# Designing a nanobody against PemK

The target is the bacterial growth inhibitor PemK: MRRGDIVTVVIQGDYGKPRPALVIQSDLFSDHPSITILPITSDRRDGAPLFRLDVEPDAENGLRLPCQIMVDKAQTVRGEKIGDRIGRLTDDQMVAVNQALALWVGLG

The starting nanobody, numbered sequentially like the target, is: QVQLVESGGGLVQAEGSLRLSCLVSGDSFDSYSLGWYRQAPGKQREFVARIESSGKTAYADSVRGRFTISKDNSKKTLYLQMGSLQPEDTAVYYCRLESIRGYWGQGTQVTVSS

Backbone model:
């Protein structure tokens, strides 16, 4: 599992349903017992372009519907909450994620 | 502001070829991935091909070996060379700039007869 992977995760309050999430934790800390992720939702919102990134299903990302990456909802979960790796983002998409994260947390 | 304009669609016979073009306005052409998507009537829009800013490409399995994505940075134009076309390739084809918001063209119709 590496930064940029899309994985399934069980988040509290979802009645045990796995949800897609983007791994944003640095690969330098891949042995850490917890993993920091961004949730991915198919419940899309217009009007939030800085902290919601649109992602279309493609050959590599494993998504089935048009989705948004929720930059404003970063979560750290225990490693046992992570299920399958279903795909990954492109390098260019990860640059966009990095820029959005920096904006959200006030870096830069 | 970014605008994307597709052209080159049309009617073609099975086993034929077409080249689609997408002219991208604005300053973002070199900085982001560019992609082609398509939508057949009554179906969900699907991924066709992508070229990243690095030049790295990806293709849907259904078009691998038949379609080639490329770009010309000086003309700010994205291309899709489509060969060995089949009736199931009939769709509206859209280009997309893969920025944070994502921008779409209006689409160009490709119809493959026979």
């Amino acid at each position: 599992m590496r930064r940029g992977d899309i994985v399934t995760v069980v988040i509290q309050g979802d009645y045990g349903k796995p949800r897609p999430a983007l791994v944003i934790q640095s690969d330098l800390f891949s042995d850490h017992p917890s993993i920091t992720i961004l949730p991915i939702t198919s419940d899309r919102r217009d009007g939030a372009p800085l902290f919601r990134l649109d992602v279309e299903p493609d050959a590599e990302n494993g998504l089935r519907l048009p989705c948004q990456i929720m930059v404003d909802k970063a979560q750290t979960v225990r490693g046992e909450k992570i299920g399958d790796r279903i795909g990954r983002l492109t390098d260019d998409q990860m640059v966009a994620v990095n820029q959005a994260l920096a904006l959200w947390v006030g870096l830069g | 502001q970014v605008q994307l304009v597709e052209s080159g669609g049309g009617l073609v016979q099975a086993e034929g070829s077409l080249r689609l073009s997408c002219l991208v306005s604005g300053d973002s052409f070199d900085s982001y991935s560019l992609g082609w998507y398509r939508q057949a009537p009554g179906k969900q829009r699907e991924f066709v091909a992508r070229i990243e800013s690095s030049g790295k490409t990806a293709y849907a399995d259904s078009v691998r070996g038949r379609f080639t994505i490329s770009k010309d940075n000086s003309k700010k134009t994205l291309y899709l060379q489509m060969g060995s076309l089949q009736p199931e390739d009939t769709a509206v084809y859209y280009c997309r700039l893969e920025s944070i918001r994502g921008y779409w063209g209006q689409g160009t119709q490709v119809t493959v007869s026979s």

All structures and binding effects described here are computed, and none is measured.

## CDR3 and CDR2 at the target surface

Trial 1 changes binder Glu98 to Asp, and the variant is predicted to bind far more avidly than the starting design. The start has no reliable bound model, whereas Asp98, in CDR3, hydrogen-bonds to and rests against Gln93 on a target helix. The charge is unchanged, so the shorter side chain presumably fits better. The change is kept.

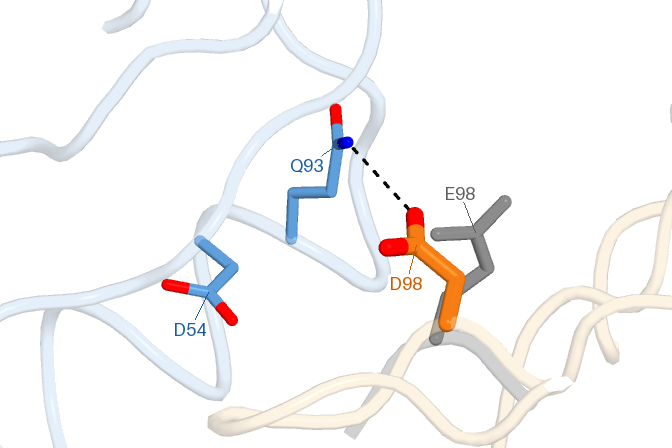
Glu98 to Asp, with the old side chain gray, the new one orange, and target Asp54 and Gln93 blue. Here and below, any dashes link polar atoms that lie close in one sampled model; a bond that most other predictions lack is treated as absent in the text.

Trial 2 changes binder Ala58 to Val and Ile100 to Val, and predicted affinity goes up. In CDR2, Val58 lies against target Glu60, where alanine makes no steady contact. In CDR3, position 100 keeps its backbone-to-backbone hydrogen bond with Asp54 on a target strand. The added packing may help, but neither change is tested alone. Both are carried forward.

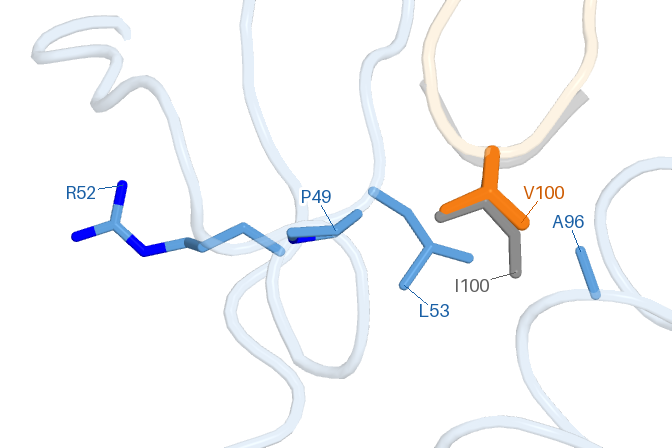
Ile100 to Val, with target Pro49, Arg52, Leu53 and Ala96.

## Around target Glu60 and Asp92

Trial 3 changes binder Lys56 to Tyr, and the variant is predicted to fall far short of the best design so far. A salt bridge from CDR2 to target Glu60 becomes a hydrogen bond. Although binder Val100 gains packing against target Leu53, losing a positive charge beside this acidic loop probably costs more. Lys56 stays.

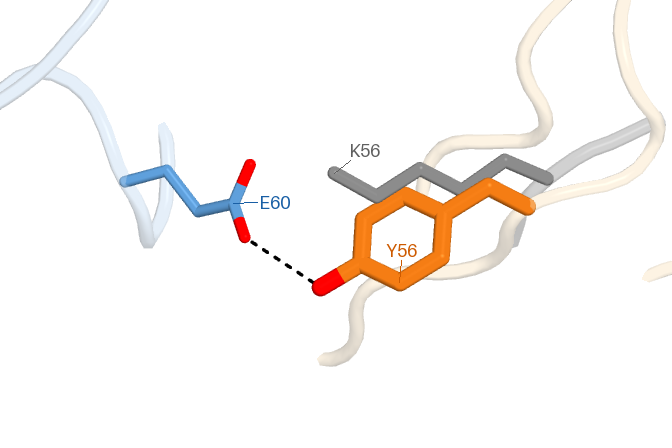
Lys56 to Tyr, with target Glu60.

Trial 4 changes binder Ser33 to Arg, and affinity is estimated to be much lower than that of the best design so far. Ser33, in CDR1, hydrogen-bonds to target Asp92, partly through backbone atoms, while the variant cannot be placed reliably. Arginine complements aspartate in charge but may be too long for this site. Ser33 stays.

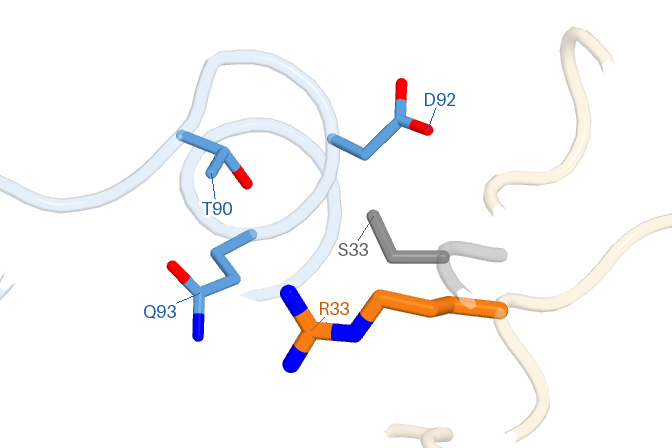
Ser33 to Arg, with target Thr90, Asp92 and Gln93.

Trial 5 changes binder Glu52 to Thr, and the variant is expected to bind far less avidly. Glu52, in CDR2, sits near the like charges of target Glu60 and Asp92, so removing it looks attractive, yet the variant has no dependable pose. Glu52 also rests on target Thr90, which a short, branched threonine may fail to reach. Glu52 stays.

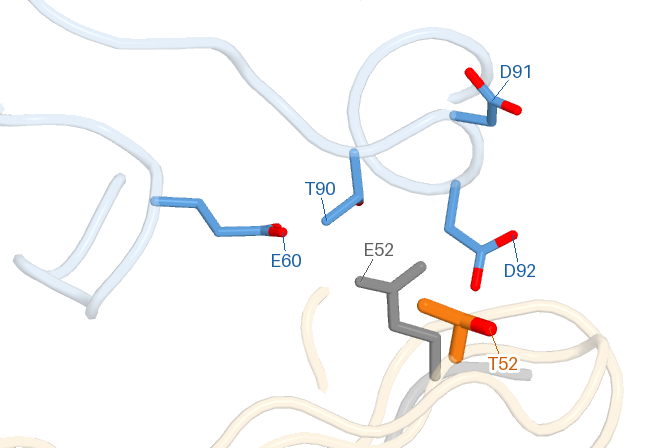
Glu52 to Thr, with target Glu60, Thr90, Asp91 and Asp92.

Trial 6 changes binder Ser31 to Asn and Arg50 to His, and predicted affinity drops sharply. Ser31 only grazes target Asp92, but Arg50, in CDR2, forms salt bridges with target Asp58 and Glu60 and lies against Thr90. Histidine is shorter and mostly neutral, which could explain the variant's uncertain placement, although Asn31 may contribute. Neither change is kept.

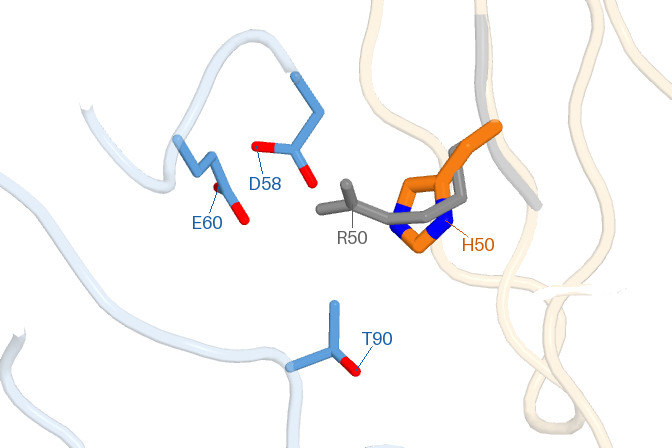
Arg50 to His, laid onto the earlier design's pose, with target Asp58, Glu60 and Thr90.

## Across the target's helix, loop and strand

Trial 7 changes binder Ser53 to Arg and Arg96 to Asn, and the modelled binder greatly underperforms the best design so far. Ser53, in CDR2, hydrogen-bonds to target Asp92, while Arg96, in CDR3, lies against target Glu56 in a salt bridge. No trustworthy pose remains, perhaps through crowding at one site, lost charge at the other, or both. The pair is discarded.

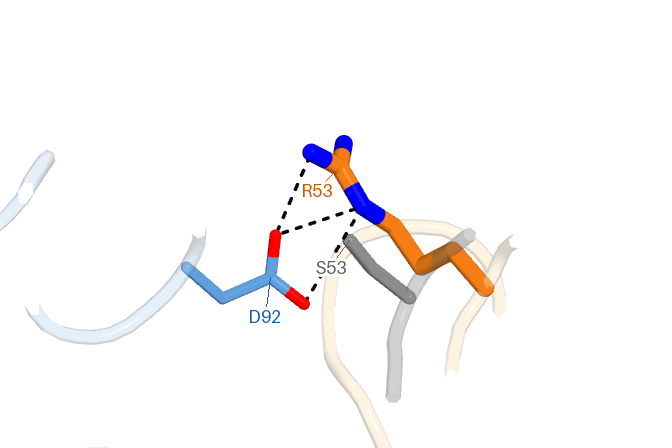
Ser53 to Arg, with target Asp92.

Trial 8 changes binder Ser31 to Tyr and Val100 to Ile, and estimated affinity is far below that of the best design so far. Ser31 brushes target Asp92 and Val100 pairs with the backbone of target Asp54, but the variant's contacts are uncertain. Ile100 is compatible with a bound pose in trial 1, which casts suspicion on the bulky tyrosine or the combination. Neither is kept.

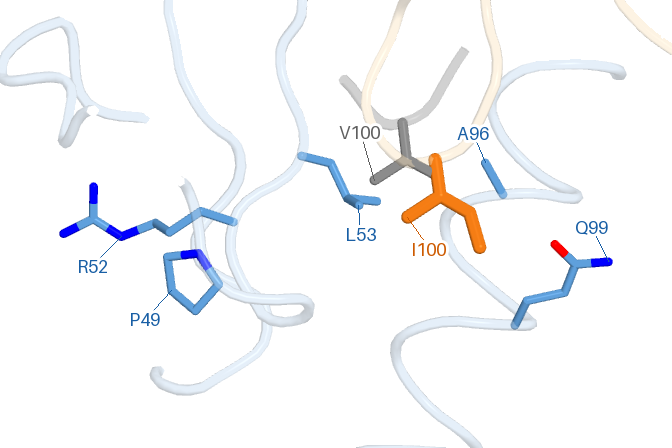
Val100 to Ile, with target Pro49, Arg52, Leu53, Ala96 and Gln99.

Trial 9 changes binder Ser53 to Asp, Val58 to Ala and Gly102 to Ser, and binding is expected to be much weaker. The original residues contact target Asp92, Glu60 and Asp54 respectively, Gly102 through a backbone hydrogen bond. The variant lacks a reliable pose. Asp53 would face a like charge and Ala58 would offer less packing, but the three effects cannot be separated. All are dropped.

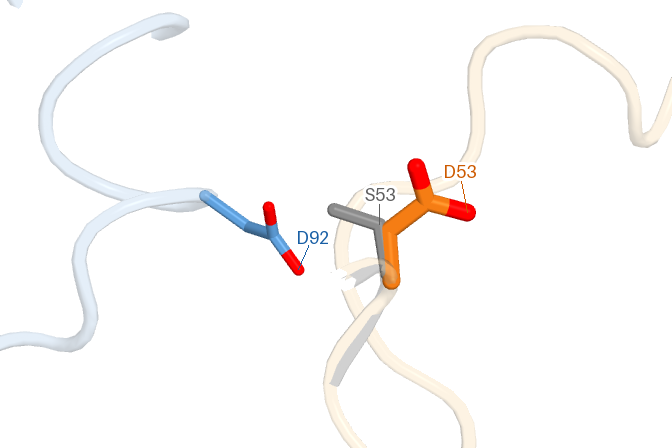
Ser53 to Asp, laid onto the earlier design's pose, with target Asp92.

Trial 10 changes binder Ser33 to Asn and Asp98 to Glu, and predicted affinity falls steeply. Ser33 hydrogen-bonds to target Asp92, while Asp98 now touches target Gln93 only lightly. With both side chains lengthened, the binder cannot be placed with confidence. This agrees with trials 1 and 4 in suggesting that short residues suit these sites. Both originals stay.

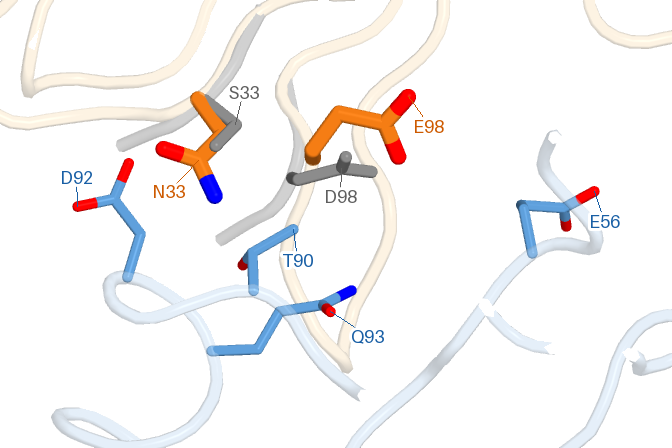
Ser33 to Asn and Asp98 to Glu, laid onto the earlier design's pose, with target Glu56, Thr90, Asp92 and Gln93.

Trial 11 changes binder Arg50 to Tyr, Glu52 to Asp and Arg96 to Ile, and the binder is predicted to perform far worse. The arginines supply salt bridges to target Glu56, Asp58 and Glu60, and Glu52 lies against target Thr90. Removing two positive charges opposite an acidic loop plausibly explains why no convincing pose emerges, though no change is isolated. None is kept.

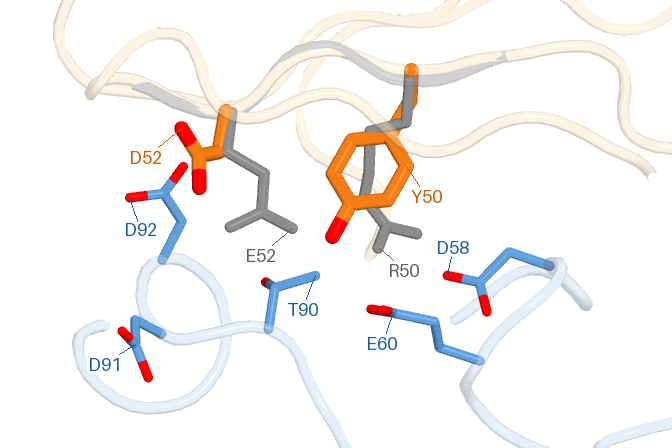
Arg50 to Tyr and Glu52 to Asp, laid onto the earlier design's pose, with target Asp58, Glu60, Thr90 and Asp92.

Trial 12 changes binder Ser53 to Asp and Asp98 to Trp, and affinity is estimated to be far lower than that of the best design so far. The binder adopts a different pose. Position 53 leaves target Asp92 for a salt bridge with target Arg78, and position 98 leaves target Gln93 to lie against Gly79 and Glu80. These new contacts apparently do not make up for the original arrangement, and both changes are dropped.

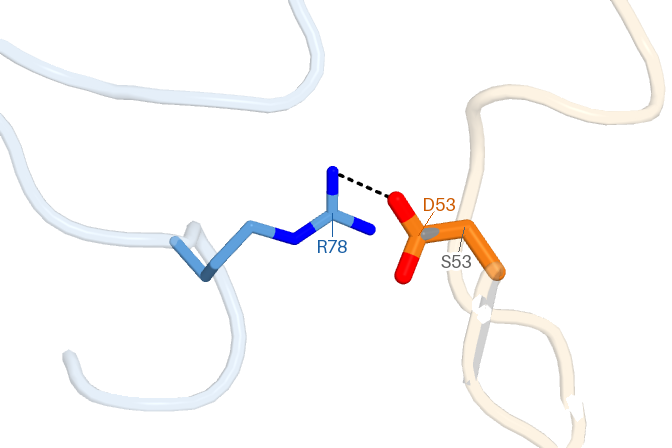
Ser53 to Asp, with the old binder laid onto the new pose and target Arg78 shown.

## CDR3 along the target strand, with CDR1 and CDR2

Trial 13 changes binder Arg101 to Ala and Gly102 to Leu, and the variant is predicted to bind much less avidly. Arg101 only skims target Asp54, whereas Gly102 makes a backbone hydrogen bond to it. The variant has no clear pose. Leucine may crowd the strand or restrict a backbone shape that glycine allows, though the lost charge could also matter. Neither change is kept.

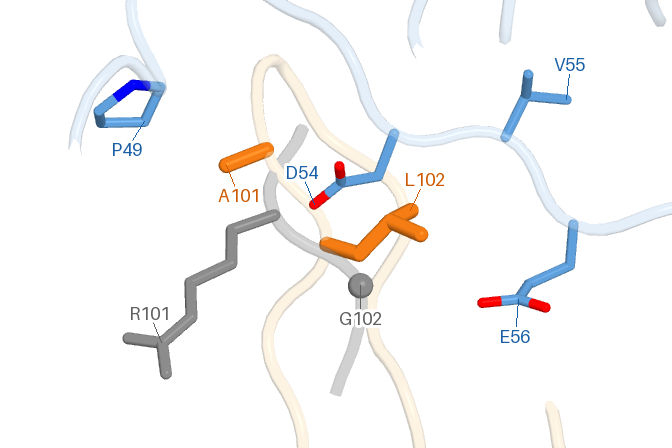
Gly102 to Leu and Arg101 to Ala, with target Pro49, Asp54, Val55 and Glu56.

Trial 14 changes binder Tyr32 to Lys and Val100 to Lys, and predicted affinity rises. Position 32 remains in marginal contact with target Asp92. Lys100 keeps the backbone bond to target Asp54 and adds packing against Leu53, while binder Asp98 settles against target Gln93. Extra positive charge may suit this acidic surface, although neither lysine forms a salt bridge. Both are carried forward.

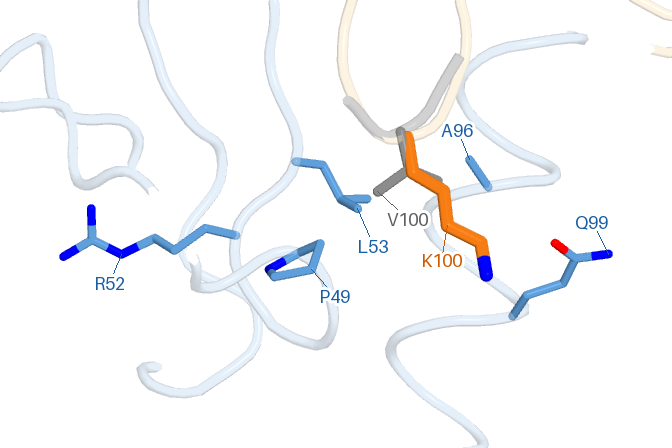
Val100 to Lys, with target Pro49, Arg52, Leu53, Ala96 and Gln99.

Trial 15 changes binder Ser31 to Thr and Lys56 to Arg, and the modelled binder falls far behind the best design so far. Ser31 scarcely meets target Asp92, and Lys56 forms a salt bridge with target Glu60. Both changes are conservative, and these contacts do not explain why the variant loses a reliable pose. The pair is dropped.

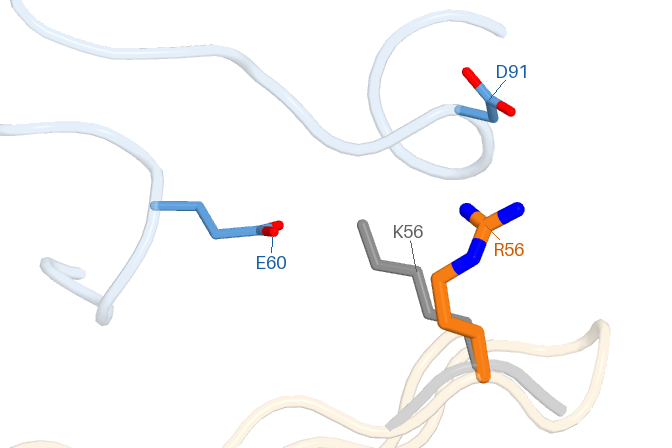
Lys56 to Arg, laid onto the earlier design's pose, with target Glu60 and Asp91.

Trial 16 changes binder Ser31 to Thr and Ser99 to Gly, and estimated affinity is close to that of the best design so far. Thr31 grazes target Asp92 as serine does. Gly99 gains a faint contact with target Asp54, while binder Asp98 loses its packing against target Gln93. Thr31 is therefore tolerated in this setting, but neither change is adopted.

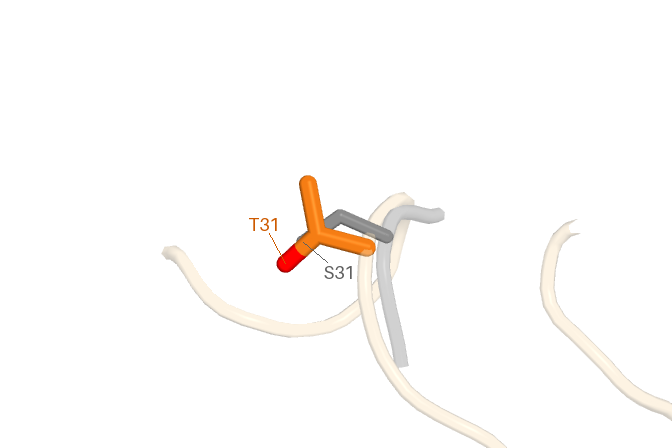
Ser31 to Thr, with no target residue close enough to be drawn.

Trial 17 changes binder Lys56 to Arg, Ser99 to Gly and Lys100 to Val, and the variant is predicted to bind more avidly than the best design so far. Arg56 keeps the salt bridge to target Glu60, Gly99 brushes target Asp54, and Val100 retains the contacts with target Leu53 and Asp54. Binder Glu52 is no longer close to target Asp92, which may ease repulsion, although binder Asp98 loses packing against target Gln93. No single change can take the credit, and the contrast with trial 15 suggests that the effect of Arg56 depends on its companions. All three are kept.

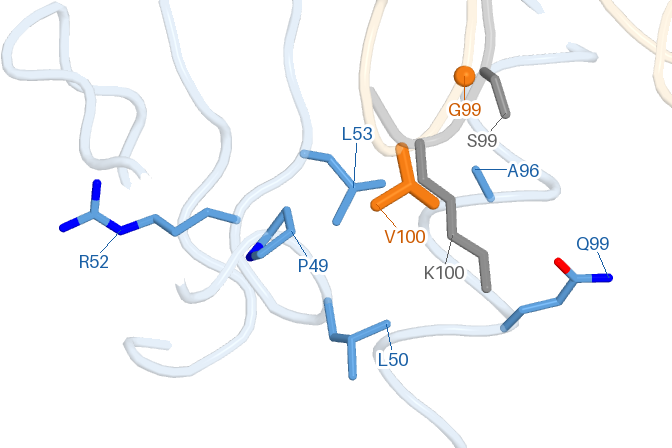
Lys100 to Val and Ser99 to Gly, with target Pro49, Leu50, Arg52, Leu53 and Ala96.

## The whole interface

The best design overall comes from trial 17 and is predicted to bind far more strongly than the start. It carries Tyr32 to Lys, Lys56 to Arg, Ala58 to Val, Glu98 to Asp, Ser99 to Gly and Ile100 to Val.

Its sequence is: QVQLVESGGGLVQAEGSLRLSCLVSGDSFDSKSLGWYRQAPGKQREFVARIESSGRTVYADSVRGRFTISKDNSKKTLYLQMGSLQPEDTAVYYCRLDGVRGYWGQGTQVTVSS

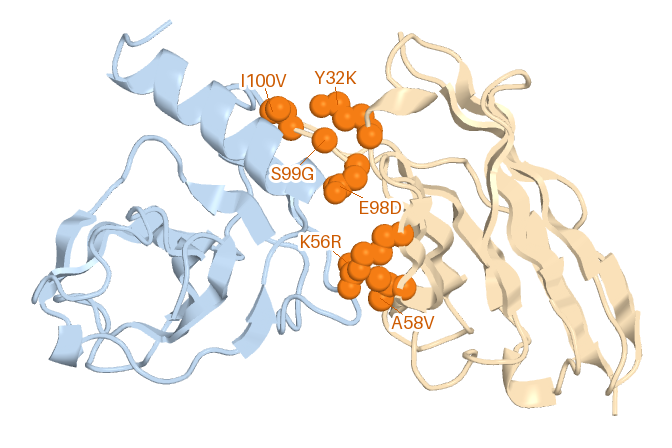
The final complex, with the target pale blue, the binder pale orange and side chains that differ from the start as orange spheres.

Opposite the target's acidic loop, the predictions favor long, positive side chains: binder Arg96 for target Glu56, Arg50 for target Asp58 and Glu60, and Arg or Lys at 56, depending on context, for target Glu60. Binder Val58 and framework residues Tyr37, Phe47 and Trp104 pack along this loop, and framework Gln44 hydrogen-bonds to the backbone of target Arg64.

At the target helix, they favor short polar residues: binder Ser33 and Ser53 for target Asp92, and Asp98 for target Gln93. Binder Glu52 is worth keeping against target Thr90 despite the nearby negative charge. Along the strand, binder positions 100 and 102 make backbone hydrogen bonds with target Asp54, with glycine at 102 and Val or Lys at 100 resting on target Leu53.

The predictions argue against enlarging the serines that face target Asp92, removing positive charge opposite the acidic loop, and assuming that conservative changes are harmless in combination.